# Tuning a nanobody against a LytTR family regulator

A glutamate interrupts a largely greasy stretch of strand on this target, a LytTR family transcriptional regulator from Cytophagales, or possibly one domain of it. That strand, its neighbour and nearby helices formed the site for a 122-residue nanobody. Nothing here was measured: the structures were predicted, and every effect on binding is a judgement drawn from how the modelled interface scored.

Target sequence: MSTASTASSARANAEELQNLRLYQREVGQQSFPVANLVFLQSETNYTWLYWQDGKRMLMPRTLKFYEPKLPKQHFFRLHRNCVVNARYIVAIEREQGGIFVVLTTGERLAISRRRWTAVKQFIHQYKLSMAN

Starting nanobody: QVQLVESGGGLVQAGGSLRLSCAASGLTFSILSMGWFRQAPGKEREFVAAIYRGGYTYYADSVKGRFTISRDNSKNTQYLQMNSLKPEDTAVYYCAAATGIVDRDPSTWDYWGQGTQVTVSS

Co-folded model of the target and the binder:
């Protein structure tokens, strides 16, 4: 471990080990690595959790319930219905139909013009933190 | 030291095809997003195509349907297949790569090749 970003890397590794405890009726309580969570999407009073292996889980809690449980260094609210893990962001695409955050898993998440400034600022700061 | 070396440029008649290659060395290829930019005389460097580290592709509107970007991780090489070439495609084509989040602004790309000339005659 001999990089200029050793302290930043150590914190990132600790956050990669963080787990999210989830209860499912037929399985009970299980722990899932937060690092494998790609994005969360609200659906009324429920939240879809999308995982890096392509699976999704519908949980009977709101996005507001989950957001505080996620490491803020990597998770960012794109808009009121979506929180994304910045580790999985690979690109920004600007098209006639809008601005999209592109994930390594293939999802393209739309960003409203109202939110774009905040998303740009987060992405800029995230790039700086990863350069260390 | 990341190095990017382009090849495959040349002179071709309108309607023809060329395949550009870009070999990368000095970094783990699988973590790179790869892309192509081009610059015609008197113009700014402009985005052509990208293949992200997840394998998904994106194209400028001016080349959609005519150009195809691909990568072969076993050879540390990306390719740009250019079909139905037009004189407007004449430019120096640059291979680009990045480990971070990219967009069509050249400043978001970290590594650059020296460029290869593509000339399309009418």

Residues are numbered sequentially along each chain, with no antibody scheme. At the start, the nanobody's CDR2 lay across the target's strands, where its Y52 hydrogen bonded to that glutamate, target E93. In CDR3, binder V102 paired its backbone with target V90 and I92, while binder I101 reached toward the helix bearing I123 and K127. Each round made substitutions in the current lead, the best design so far, and was compared with it.

1. Y58K, in CDR2, left predicted binding essentially unchanged. The tyrosine had packed on target E93 and E95 and hydrogen bonded to the backbone of R94. Lysine formed salt bridges with both glutamates, but also brought its positive charge close to target R108. Gains and losses may have cancelled, and the starting design remained the current lead.

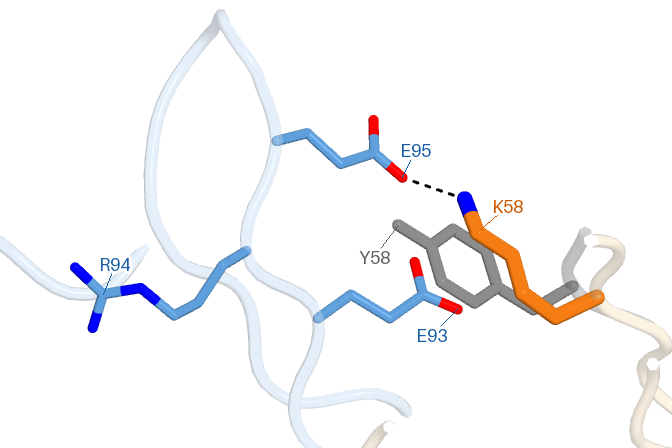
Y58K beside target E93, R94 and E95, with the old side chain gray, the new one orange and target residues blue. Only one of the repeated predictions is pictured each time, with dashes for its possible hydrogen bonds; the text follows the consensus of the predictions, so the two can differ.

2. I101D and D103E, both in CDR3, made the modelled interaction far weaker. The isoleucine had nestled among target I89, A91, I123 and K127, and the aspartate had rested on target I92. The variant could not be placed with confidence. Putting a carboxylate in greasy surroundings is a plausible cause, though the two substitutions cannot be separated.

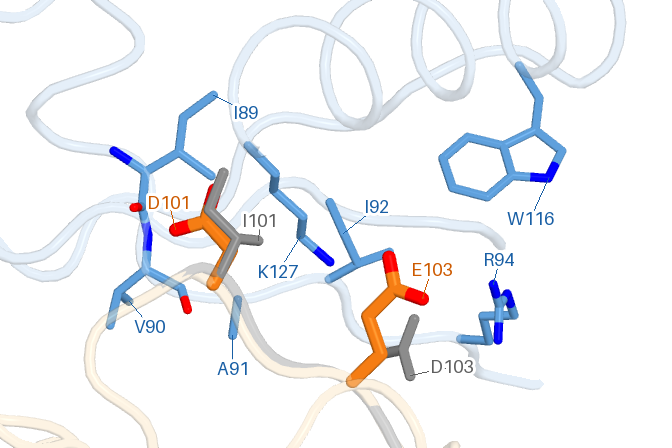
I101D and D103E laid onto the earlier pose, near target I89, A91, I92 and K127.

3. D103Y on its own ranked far lower. The aspartate's modest contact with target I92 gave way to a complex with no reliable arrangement. That contact hardly explains so large an effect; perhaps the aspartate helps hold CDR3 in shape.

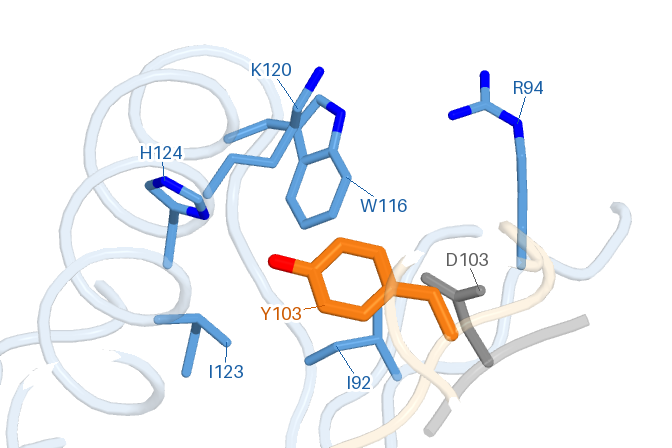
D103Y with target I92, R94, W116 and K120.

4. With G100M and I101Y in CDR3, predicted binding was reduced. Glycine had only grazed target V90, whereas methionine reached Y126, K127 and M130. The tyrosine kept the contacts with target I123 and K127 but traded I89 and A91 for V90. Binder D110 gained a salt bridge to K127, while binder R53 and Y58 lost their hydrogen bonds to the target backbone. The added grip on the helix seems to have come at the expense of the strands.

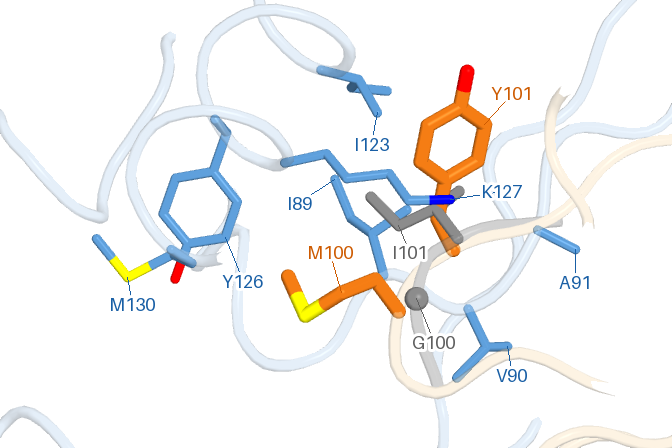
G100M and I101Y among target I89, V90, I123, Y126, K127 and M130.

5. R53P in CDR2 and V102A in CDR3 were predicted to be severely damaging. The arginine had hydrogen bonded to the backbone of target I89 and touched V90 and T104; the valine had packed on A91 while pairing with the strand. No trustworthy pose emerged. Proline restricts a loop's backbone and alanine favors strand geometry less than valine does, so either could have been responsible.

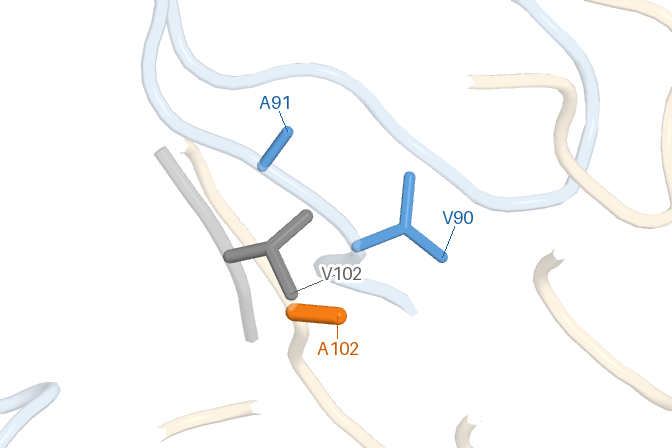
V102A next to target V90 and A91.

6. The CDR2 pair R53L and T57I ranked higher and became the current lead. Leucine gave up the arginine's hydrogen bond and only brushed target V90 and T104, and position 57 made no consistent contact before or after. Around them, binder R104 gained a salt bridge to target E93, Y52 added packing on that glutamate, and Y58 shifted from target R94 and E95 toward V102. The benefit may have come from this resettling, but neither substitution can claim it alone.

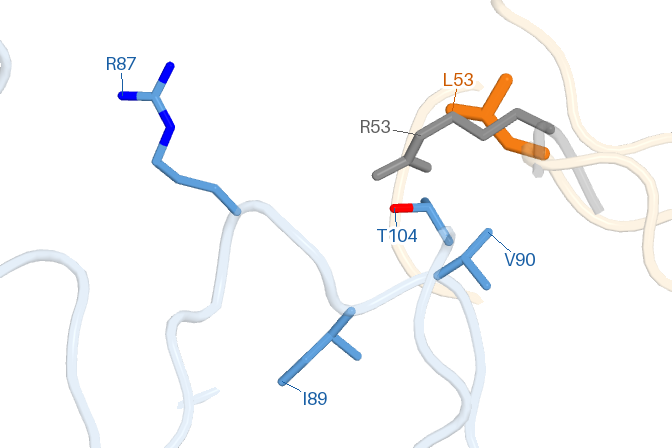
R53L near target R87, I89, V90 and T104.

7. S33G in CDR1 with Y58F in CDR2 was inferior by the score. Serine's faint contact with target V90 disappeared. Phenylalanine kept the tyrosine's packing on target E93 and V102 and added E95, but binder Y56 lost its hydrogen bond and packing with target T105. That loss, or a looser CDR1 from the glycine, might account for the drop.

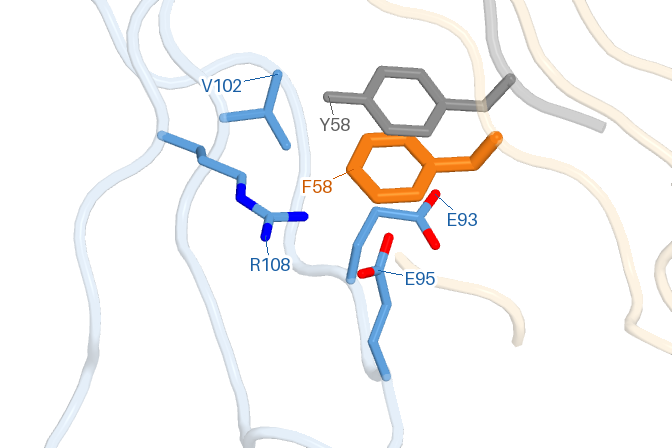
Y58F against target E93, E95, V102 and R108.

8. The modelled interaction got much weaker with Y52F and G54E, both in CDR2. The tyrosine had covered target V90, A91 and E93 and hydrogen bonded to the last, while the glycine lay just within reach of T104. The prediction left the variant's position uncertain. Phenylalanine lacks the hydroxyl for that hydrogen bond, and glutamate adds bulk and charge where there may be little room.

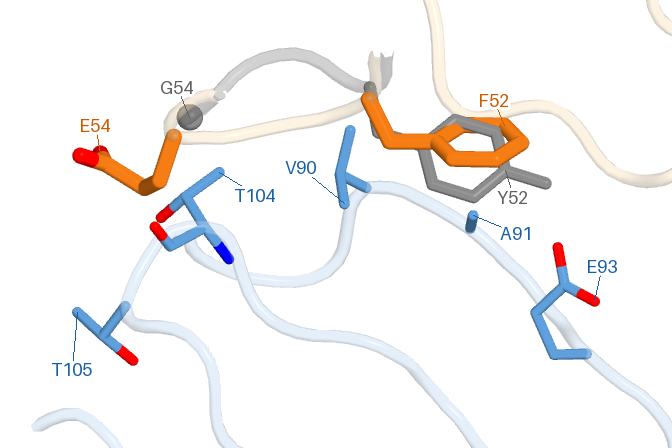
Y52F and G54E laid onto the earlier pose, near target V90, A91, E93 and T104.

9. A lone CDR3 substitution, I101M, greatly reduced predicted binding. Methionine still touched target I89 and I123, added V90 and kept the backbone hydrogen bond to K127, but it no longer packed on A91 or K127. Since both side chains are hydrophobic, the result suggests that shape matters here, with the compact, branched isoleucine fitting better than a flexible chain.

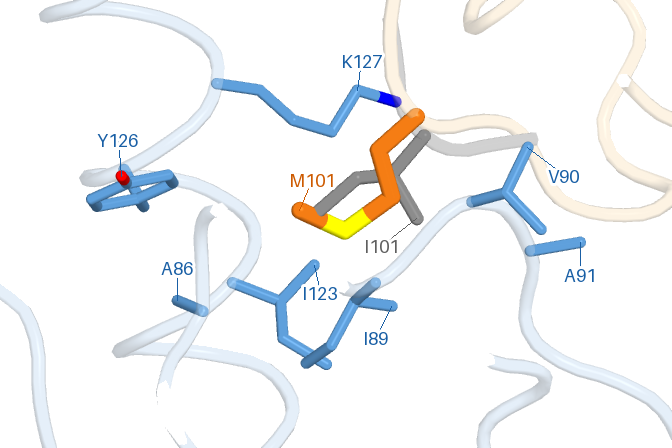
I101M among target I89, V90, A91, I123 and K127.

10. Y52P in CDR2 and I101S in CDR3 together ranked far below the current lead. The tyrosine had spanned target V90, A91 and E93, and the isoleucine had bridged strand and helix. Without them, the nanobody found no dependable placement. Both replacements are smaller, so the pair probably stripped packing from two parts of the interface at once.

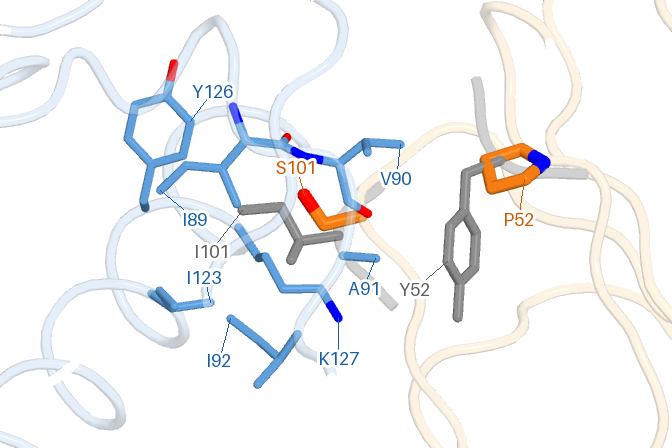
Y52P and I101S laid onto the earlier pose, near target V90, A91, I123 and K127.

11. Combining L53Y in CDR2 with D103I in CDR3 was markedly inferior by the score. Tyrosine pressed on target V90 and T104, which leucine had merely skimmed, and isoleucine added target K120 to the existing I92 contact. Binder Y56, however, lost its hold on target T105. The extra packing did not pay, which fits a structural role for D103 without proving one.

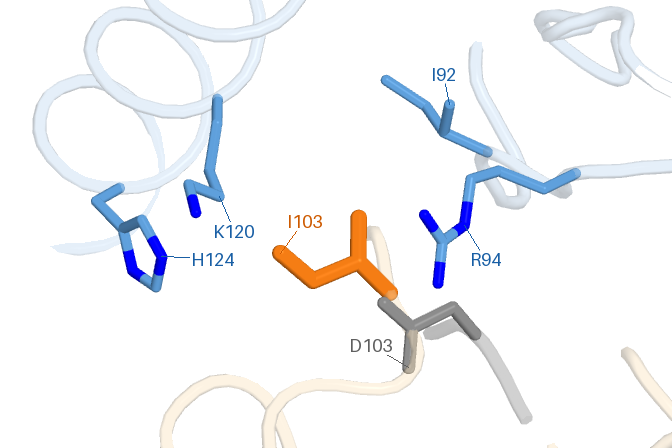
D103I beside target I92, R94, K120 and H124.

12. L32R in CDR1 and Y56R in CDR2 were predicted to be advantageous, and the current lead took on both. Position 32 had no lasting target contact with either side chain. At 56, the tyrosine had leaned on target T105 and G106; arginine instead packed on target V102 and R108 and hydrogen bonded to the backbone of G106. Binder Y58 also gained a hydrogen bond to target E95. These contacts may have outweighed the repulsion between R56 and target R108, although L32R could have contributed indirectly.

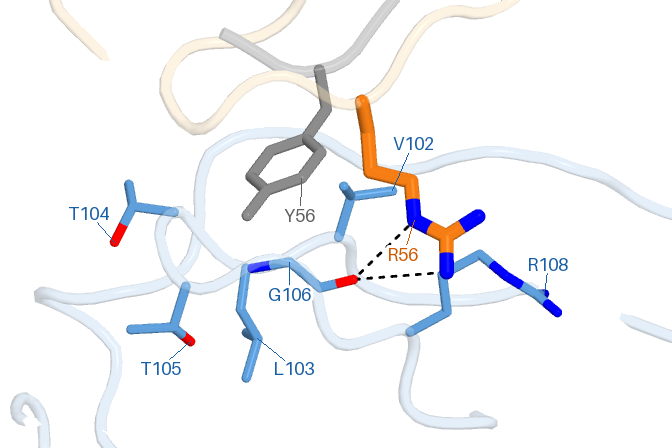
Y56R with target V102, T105, G106 and R108.

13. Predicted binding fell steeply with I101L and R104I in CDR3. Leucine touched target I89, V90 and I123, but lost A91 and both the packing and the hydrogen bond with K127. Isoleucine at 104 gave up the salt bridge to target E93 and scarcely reached R94. Binder R56 picked up a bridge to E93 while losing its bond to G106. Either a poorer fit at 101 or the missing charge at 104 could explain the result.

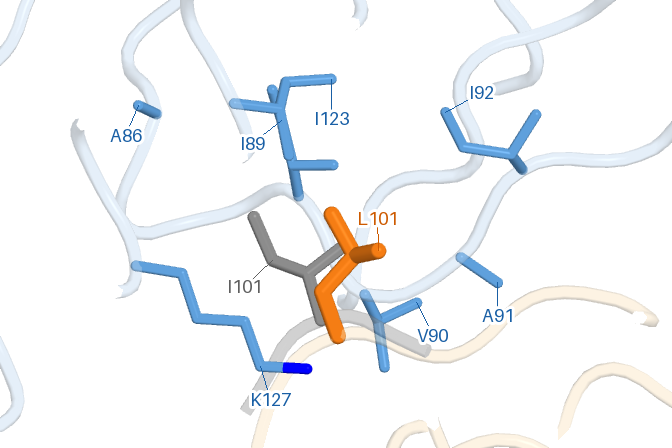
I101L among target I89, V90, A91, I123 and K127.

14. S33N in CDR1 plus Y52D in CDR2 left the modelled interaction far weaker. Serine had made only glancing contact with target V90, whereas tyrosine had both packed on the strand and hydrogen bonded to E93. No convincing complex was predicted. Aspartate removes the ring and would put a negative charge near that glutamate, making it the likelier cause, though it was not tested alone.

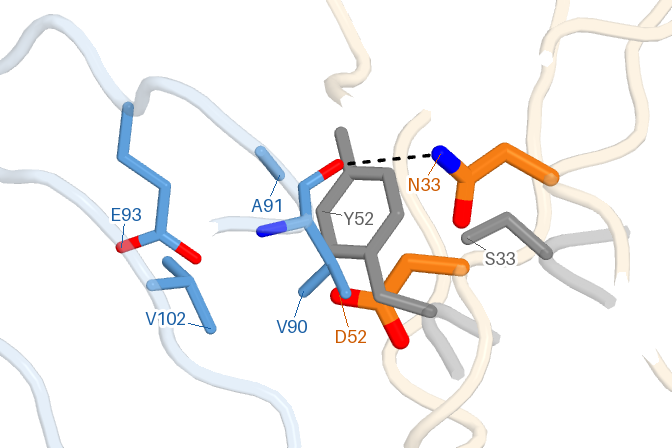
S33N and Y52D laid onto the earlier pose, near target V90, A91, E93 and V102.

15. Y52D in CDR2, now paired with I101F in CDR3, ranked much lower. The tyrosine's contacts around target E93 and the isoleucine's around I89 and I123 were replaced by an unresolved pose. To the possible charge repulsion, this variant added a rigid ring in a recess that may be poorly shaped for one.

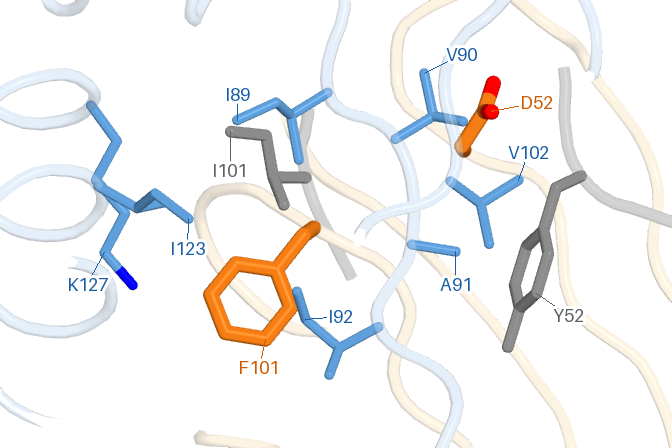
Y52D and I101F laid onto the earlier pose, near target V90, A91, I123 and K127.

16. F29S, in CDR1, improved predicted binding and was carried forward. Neither phenylalanine nor serine touched the target consistently. Nearby, though, binder R32 now hydrogen bonded to the backbone of target R87 and I89, and binder I101 gained packing on target Y126. Removing the bulky ring may have let CDR1 settle so that the arginine introduced earlier could reach the target.

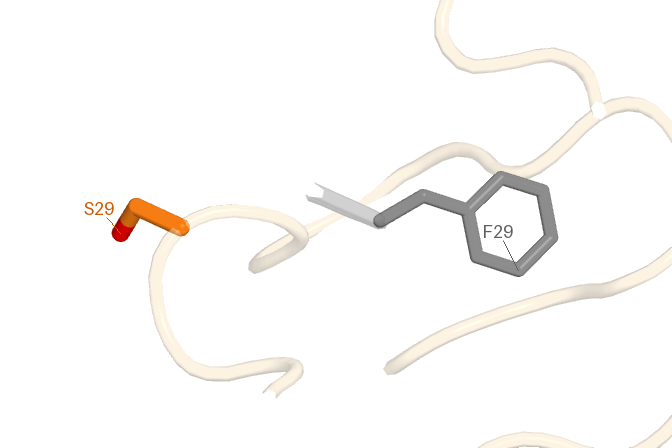
F29S, with the old binder laid onto the new pose and no target residue close enough to draw.

The best design overall came from round 16 and carried F29S, L32R, R53L, Y56R and T57I. It ranked far higher than the starting nanobody, and its interface was predicted with confidence.

Final nanobody: QVQLVESGGGLVQAGGSLRLSCAASGLTSSIRSMGWFRQAPGKEREFVAAIYLGGRIYYADSVKGRFTISRDNSKNTQYLQMNSLKPEDTAVYYCAAATGIVDRDPSTWDYWGQGTQVTVSS

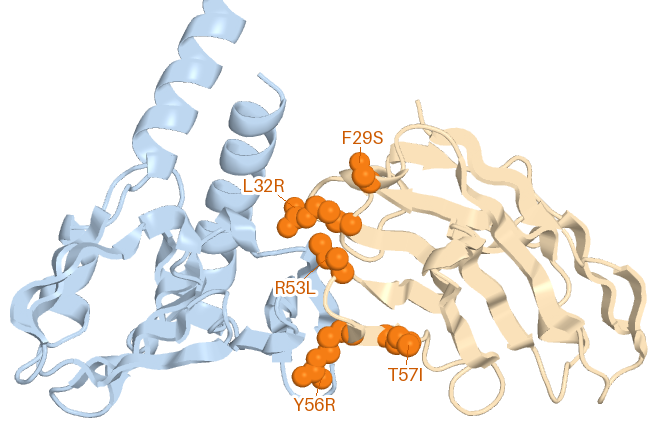
The final complex, with the target pale blue, the binder pale orange and side chains that differ from the start as orange spheres.

The predictions favor a binder that grips the target's strand from V90 to E95. Binder V102 pairs with its backbone, and I101 fills the neighbouring recess lined by target I89, A91, I123 and Y126. Isoleucine was preferred there: even methionine was predicted to be very damaging, and every other replacement appeared in a lower-ranking pair. Target E93 was best served by the ring and hydroxyl of binder Y52 and the positive charge of R104, although these were only changed alongside other positions. Binder Y58 reached target E93 and E95, and lysine was tolerated in its place.

At the edges, the predictions favor arginines at binder 32 and 56, which hydrogen bonded to the target backbone, with a small serine at 29 and with L53 and I57 taken as a pair. They argue against negative charge at binder 52 or 101, against replacing D103 despite its slight contact, and against adding bulk to CDR3 simply to touch more of the target.